The target is a lamin tail domain-containing protein from Kocuria, and the sequence used here may be just one domain of it.

Target sequence: MSLRRTLGLALSAGLLAVAPFTMAPAAQAAVAKPLDVVSIKYDPAGRDTRANSHINQEYVVVKNTSGRAINATGYRIKDAANHTFVFPRGTRIGAGKQVVIRTGKGTNSSTTLYWKQGNYVWNNTGDTLRLLTPQGRQLEKCSYRGGGSVASC

The starting design, a 92-residue minibinder: MNEKYIKIAKKLYDLVKKEYKKGKDPEKAADLVLDAMDFFAEVGAGSKKLNKLDEKLYKILFKAYQNKKISDELFKAFKEEFEEVIKLLKKQ

A model of the two together, with the target as the first chain:
Amino acid sequence: MSLRRTLGLALSAGLLAVAPFTMAPAAQAAVAKPLDVVSIKYDPAGRDTRANSHINQEYVVVKNTSGRAINATGYRIKDAANHTFVFPRGTRIGAGKQVVIRTGKGTNSSTTLYWKQGNYVWNNTGDTLRLLTPQGRQLEKCSYRGGGSVASC
Amino acid sequence: MNEKYIKIAKKLYDLVKKEYKKGKDPEKAADLVLDAMDFFAEVGAGSKKLNKLDEKLYKILFKAYQNKKISDELFKAFKEEFEEVIKLLKKQ
Repeated sequence: MSLRRTLGLALSAGLLAVAPFTMAPAAQAAVAKPLDVVSIKYDPAGRDTRANSHINQEYVVVKNTSGRAINATGYRIKDAANHTFVFPRGTRIGAGKQVVIRTGKGTNSSTTLYWKQGNYVWNNTGDTLRLLTPQGRQLEKCSYRGGGSVASC
Repeated sequence: MNEKYIKIAKKLYDLVKKEYKKGKDPEKAADLVLDAMDFFAEVGAGSKKLNKLDEKLYKILFKAYQNKKISDELFKAFKEEFEEVIKLLKKQ
């Protein structure tokens, strides 16, 4: 006589205690553009030697323009060719603070992130930066035509 | 009425405290701290004092992620932020 294990189907899908992000101040659930691309340094001075130190003179500055700290985990930056930087897990940008995303290799700090590319990403003759949410929604687009070294966004 | 938000904040604090006391999974503890900080930032939006506490805590939290280690300093800073959030919620 074998007792069948009755799989207890626990249909209590409502035990998501860790997802309690009911928007506390419901009025401003969408701090709708919390992150802003400030600038793109696309053509650092000197030869394009592909040395890591020179690749790292290419960078993007992103600012949190809101009045609260933002969890930037999974936000993305893309160029026109779809090279994609993903903000690492645990990235946080304080209210009014900035973070720098350098193109080359390095060790991340709380204020500087590294894309870890072996080559330049931002074209000297023009490019488009897209800033995306983790879900793929575009927050900002910044295009430049080249001929300088820094684009203001 | 902020009573619901106070209950949520306390629950998040207790989850962090439990994981901190276990001392077995520093990445999980750090993730719980970050999740709680997200809620705290939402309910305390615009508070200059909370923003300063959040910045201090994040510098310590960042080290916890890098080192895969939870320190007493991290939990102390987290508790300080939690206490400020409770004060803010009780004032309203």

The binding site is made mostly of target loops, notably Gly67 to Asn71, Arg89 to Arg92 and Thr107 to Ser110, with Lys97 contributed by a strand. The binder meets it mainly through helices 2 and 3 and the loop between them.

All structures and binding effects described here are computed predictions, not measurements. Each candidate is built from, and compared with, the working design, meaning the best design so far.

## Candidate 1: Phe62→Gly

If Phe62→Gly is introduced into the binder, binding is predicted to weaken sharply. Phe62, on helix 3, rests against the target's Asn108, Ser109 and Ser110. With glycine there, the binder cannot be placed reliably on the target. Glycine removes the whole packing surface and favors helices poorly, and both effects may contribute.

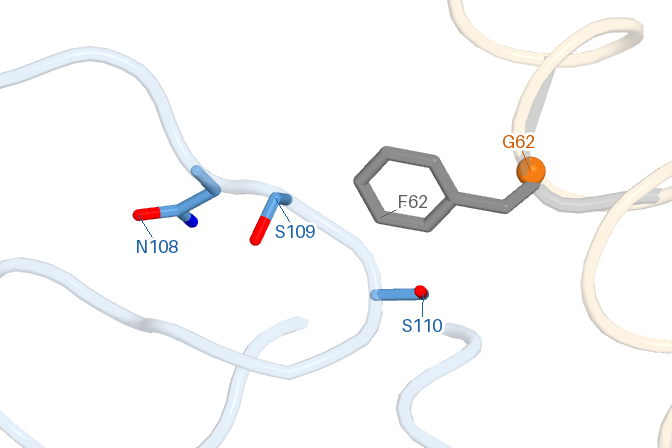
Phe62→Gly beside target Asn108, Ser109 and Ser110, with the old side chain in gray, the new residue in orange and the target's residues in blue. Each close-up shows one of several predicted models, with close polar atoms joined by dashes; the discussion ignores those that don't recur across predictions.

## Candidate 2: Phe62→Gln

Within the binder, the Phe62→Gln change decreases predicted affinity. Again no dependable bound arrangement emerges, though the loss is smaller than with glycine. Glutamine suits a helix and keeps some bulk, but it probably cannot replace a flat ring lying against the target loop. Phe62 stays.

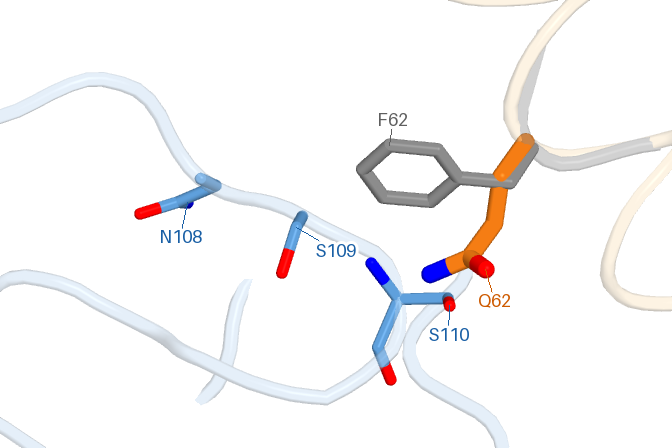
Phe62→Gln beside target Asn108, Ser109 and Ser110.

## Candidate 3: Tyr5→Asp

In silico, Tyr5→Asp should leave affinity about the same. Tyr5, on helix 1, only grazes target Thr22, Met23 and Ala24. The aspartate makes no lasting contact and the binder shifts, suggesting that the ring contributed little. The mutation is not kept.

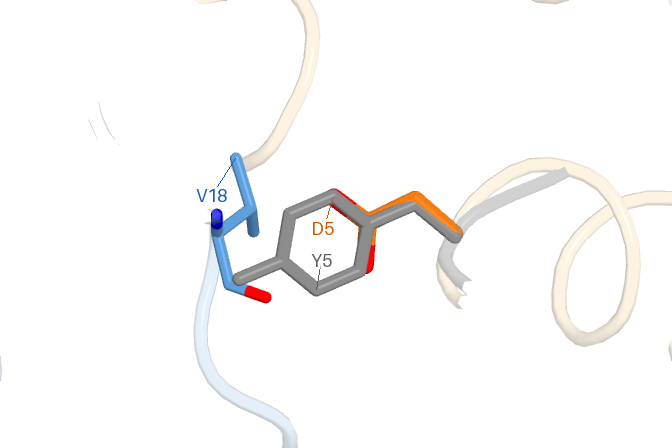
Tyr5→Asp shown with target Val18.

## Candidate 4: Positions 4, 34 and 45

If Lys4→Glu, Leu34→Met and Ala45→Val are introduced together, predicted binding becomes much weaker. In the working design, Lys4 on helix 1 brushes target Thr22, Leu34 on helix 2 sits against target Asn71, Gly90 and Arg92, and Ala45 in the loop leans on target Arg68. The candidate gives no trustworthy complex, and the loss cannot be assigned to any one mutation. The set is dropped.

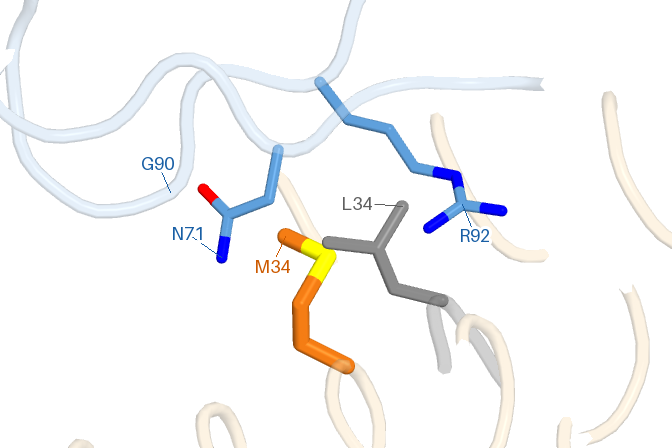
Leu34→Met among target Asn71, Gly90 and Arg92.

## Candidate 5: Positions 34, 46 and 58

Together, Leu34→Thr, Gly46→Ser and Tyr58→Glu decrease the binder's computed affinity and leave its placement uncertain. Gly46, in the loop, normally shares a backbone hydrogen bond with target Gly67. Tyr58, on helix 3, hydrogen-bonds to the backbone of target Gly90 and Arg92 and lies against that arginine.

Threonine offers less nonpolar surface than leucine, serine restricts the backbone more than glycine, and glutamate lacks tyrosine's ring and reach. Any of these could matter, and none is kept.

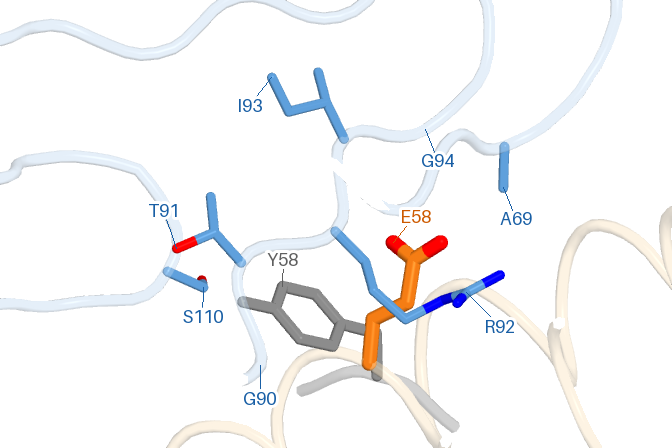
Tyr58→Glu with nearby target residues, including Gly90, Thr91, Arg92 and Ser110.

## Candidate 6: Lys11→Val

In silico, Lys11→Val should not appreciably alter affinity. Neither side chain at this helix 1 position holds a contact with the target. The binder shifts and its Tyr58 gains packing against target Ser110, but with no clear benefit, so the working design stands.

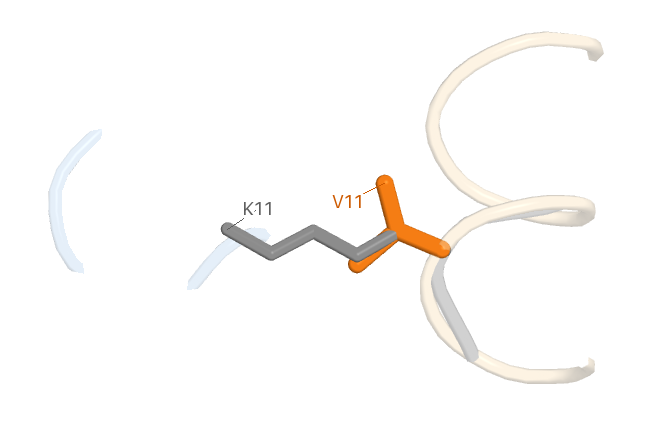
Lys11→Val, with no target residue near enough to draw.

## Candidate 7: Phe39→Asn

If Phe39→Asn is introduced, binding is expected to weaken greatly. Phe39, on helix 2, only skims target Pro20, so its target contacts do not explain why the candidate lacks a convincing binding position. One possibility is that the ring supports the binder's own fold in a way that small, polar asparagine cannot. Phe39 stays.

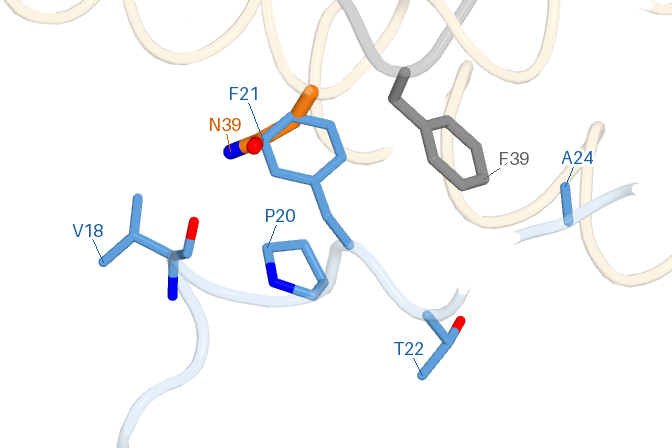
Phe39→Asn near target Val18, Pro20, Phe21, Thr22 and Ala24.

## Candidate 8: Positions 35, 55 and 62

Within the binder, combining Asp35→Ser, Glu55→Met and Phe62→Tyr decreases predicted affinity. Position 35, on helix 2, has no steady partner before or after. On helix 3, position 55 trades a salt bridge with target Lys97 for packing against target Gly94. Tyr62 gains a hydrogen bond to the backbone of target Asn108 and still covers Asn108 and Ser109, but no longer Ser110.

The binder shifts, and the lost contacts may outweigh the new ones, although the three effects cannot be separated. The set is discarded.

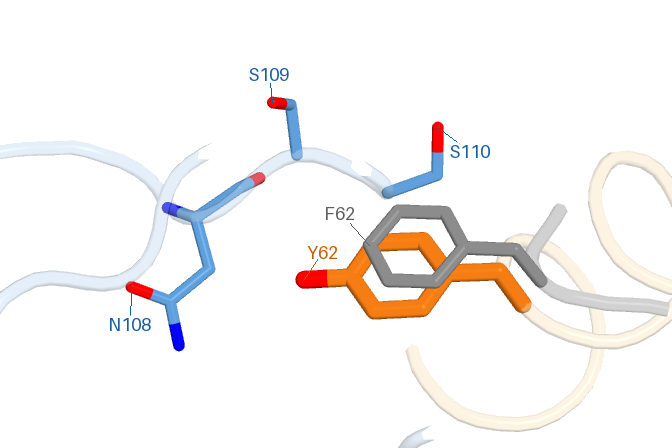
Phe62→Tyr beside target Asn108, Ser109 and Ser110.

## Candidate 9: Leu34→Met

In silico, Leu34→Met should raise affinity by a large margin. The binder resettles, yet Met34 touches the same target residues as leucine did: Asn71, Gly90 and Arg92. The partners alone therefore do not explain the gain, but the longer, unbranched methionine may fit among them more snugly.

This becomes the working design. The same mutation was part of candidate 4, which shows how a combination can hide a favorable change.

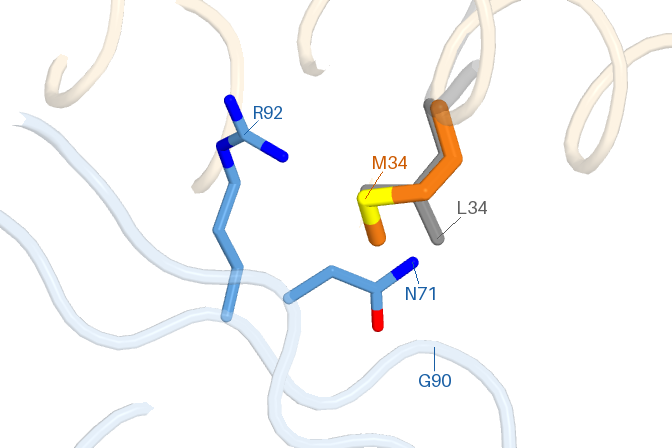
Leu34→Met with target Asn71, Gly90 and Arg92.

## Candidate 10: Ala29→Val

If Ala29→Val is introduced, predicted binding stays about the same. Neither residue at this helix 2 position steadily engages the target. The binder moves and its Phe62 loses packing against target Asn108, apparently at little net cost. The working design is unchanged.

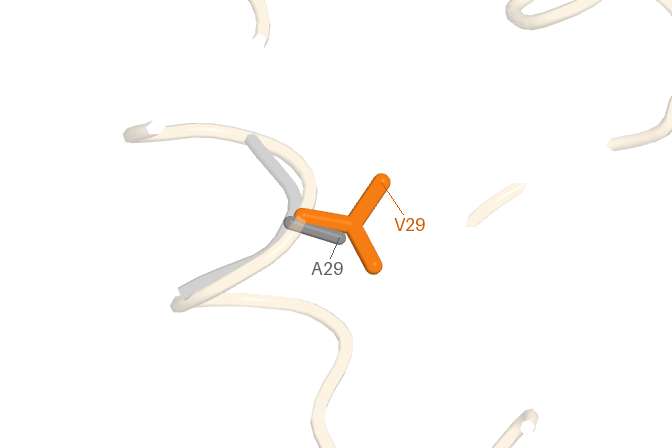
Ala29→Val, with no target residue close enough to show.

## Candidate 11: Asn51→His

Within the binder, the Asn51→His change greatly decreases modelled affinity. Asn51, on helix 3, hydrogen-bonds to the backbone of target Gly67, whereas histidine makes only glancing contact. As the binder shifts, its Asp38 loses both a hydrogen bond and packing with target Asn71, and its Ala45 leaves target Arg68. The bulkier ring probably cannot reproduce the amide's geometry and so unsettles neighboring contacts. Asn51 stays.

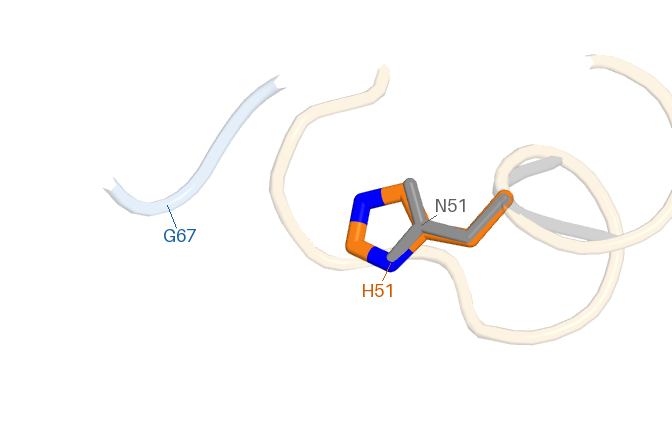
Asn51→His beside target Gly67.

## Candidate 12: Positions 2, 55 and 58

In silico, Asn2→Glu, Glu55→Phe and Tyr58→Phe together should lower affinity. Position 2, on helix 1, holds no target contact either way. Glu55 only brushes target Lys97 in this working design, and Phe55 finds no regular partner.

Phe58 still lies against target Arg92 and Ser110, but loses Thr91 and, lacking a hydroxyl, the hydrogen bonds to the Gly90 and Arg92 backbone. The binder shifts, and its Asp54 stops packing against target Arg92. The missing hydroxyl is a plausible cause, though it is not tested alone. None of the mutations is kept.

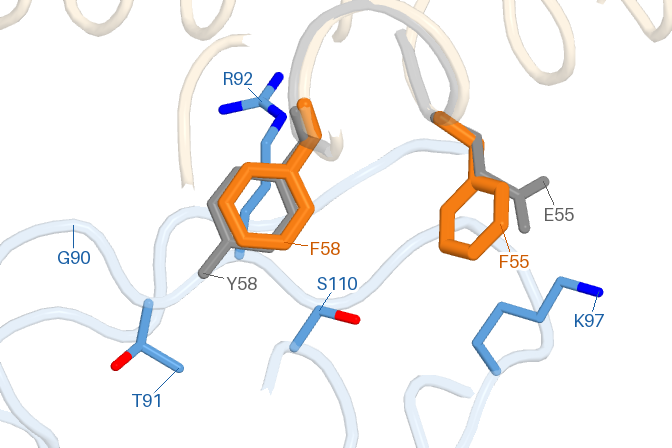
Tyr58→Phe and Glu55→Phe with target Gly90, Thr91, Arg92, Lys97 and Ser110.

## Candidate 13: Positions 38, 42 and 66

If Asp38→His, Glu42→Asp and Gln66→Glu are introduced, binding is predicted to weaken severely, with no reliable complex. On helix 2, Asp38 hydrogen-bonds to target Asn71 and forms a salt bridge with Arg92, while Glu42 pairs with target Arg68. On helix 3, Gln66 hydrogen-bonds to the backbone of target Asn108.

Histidine removes a negative charge, aspartate shortens the reach of another, and glutamate cannot donate a hydrogen bond as glutamine can. Each could contribute, and the set is rejected.

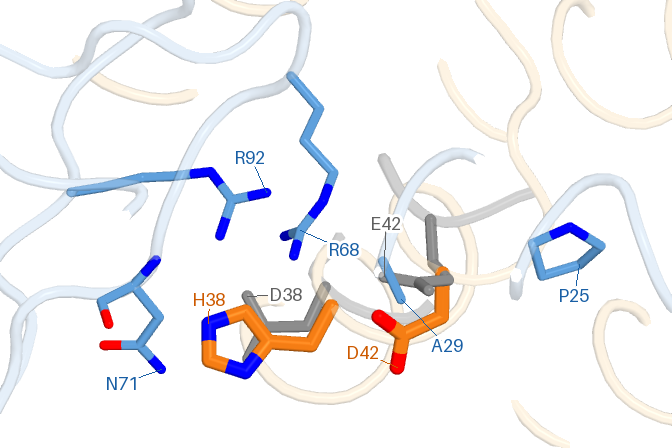
Asp38→His and Glu42→Asp with target residues including Arg68, Asn71 and Arg92.

## Candidate 14: Positions 29, 45 and 81

Within the binder, combining Ala29→Val, Ala45→Val and Glu81→Met increases predicted affinity. The binder shifts, and Val45 packs against target Gly67 as well as Arg68, where alanine met only Arg68. Position 29 and position 81, on helix 4, have no stable target contact before or after.

The extra loop packing is a reasonable explanation, since Ala29→Val alone changed little, but Met81 or a joint effect could also be responsible. All three mutations join the working design. Because Met34 and Val45 coexist here, suspicion for candidate 4 falls on Lys4→Glu or on that particular combination.

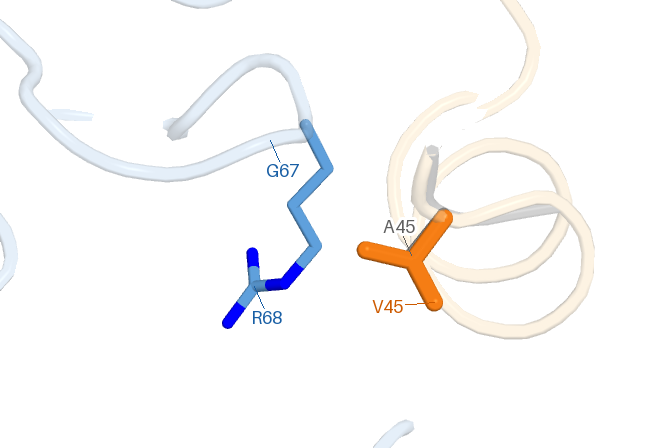
Ala45→Val beside target Gly67 and Arg68.

## Candidate 15: Gly46→His

In silico, Gly46→His should lower affinity steeply. Gly46 hydrogen-bonds backbone to backbone with target Gly67, and with histidine the binder has no well-defined position. A side chain here may obstruct that close approach or disfavor the loop's shape, which would also fit the loss in the Ser46-containing candidate 5. Glycine stays.

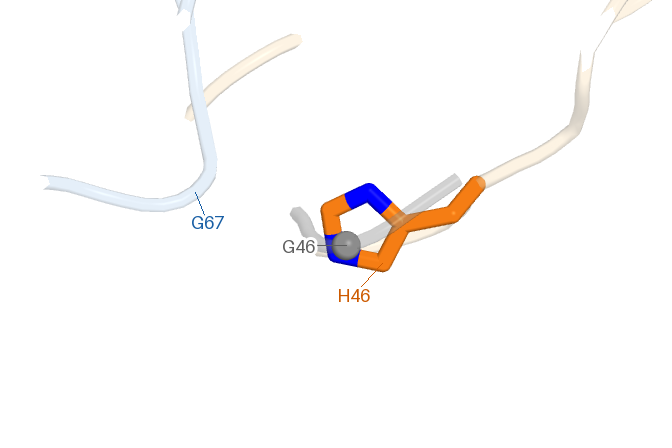
Gly46→His beside target Gly67.

## The final design and what the target wants

Candidate 14 is the best overall, carrying Ala29→Val, Leu34→Met, Ala45→Val and Glu81→Met. It is predicted to bind far better than the starting design, and its interface is modelled with confidence.

Final sequence: MNEKYIKIAKKLYDLVKKEYKKGKDPEKVADLVMDAMDFFAEVGVGSKKLNKLDEKLYKILFKAYQNKKISDELFKAFKEMFEEVIKLLKKQ

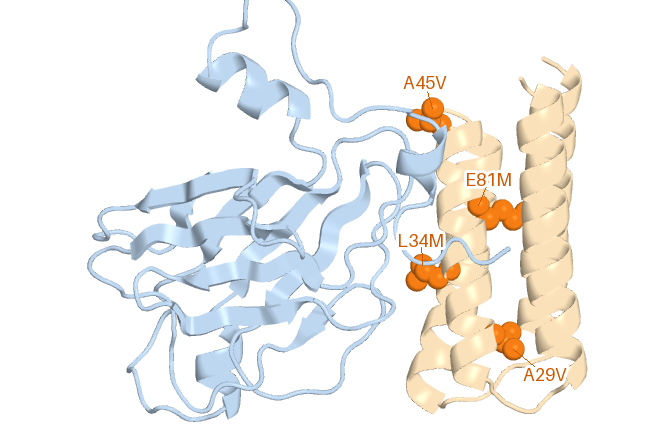
The final complex, with the target in pale blue, the binder in pale orange and side chains that differ from the start as orange spheres.

The predictions favor a binder that surrounds target Arg92, using flexible methionines at 34 and 37, aspartates at 38 and 54, and a tyrosine at 58 whose hydroxyl can reach the target backbone. Acidic side chains also suit the other positive charges, with binder Glu27 and Asp31 pairing with target Arg89, and binder Glu55 with target Lys97. Of all these, only position 34 is tested alone.

Near target Gly67 and Arg68, the predictions favor glycine at 46, asparagine at 51 and probably a modest hydrophobic residue such as valine at 45. Against target Asn108 to Ser110, they favor phenylalanine at 62. They argue against adding bulk at 46 or 51, removing the rings at 39 or 62, and, less certainly, disturbing the acids that face the target's arginines or the hydroxyl of Tyr58.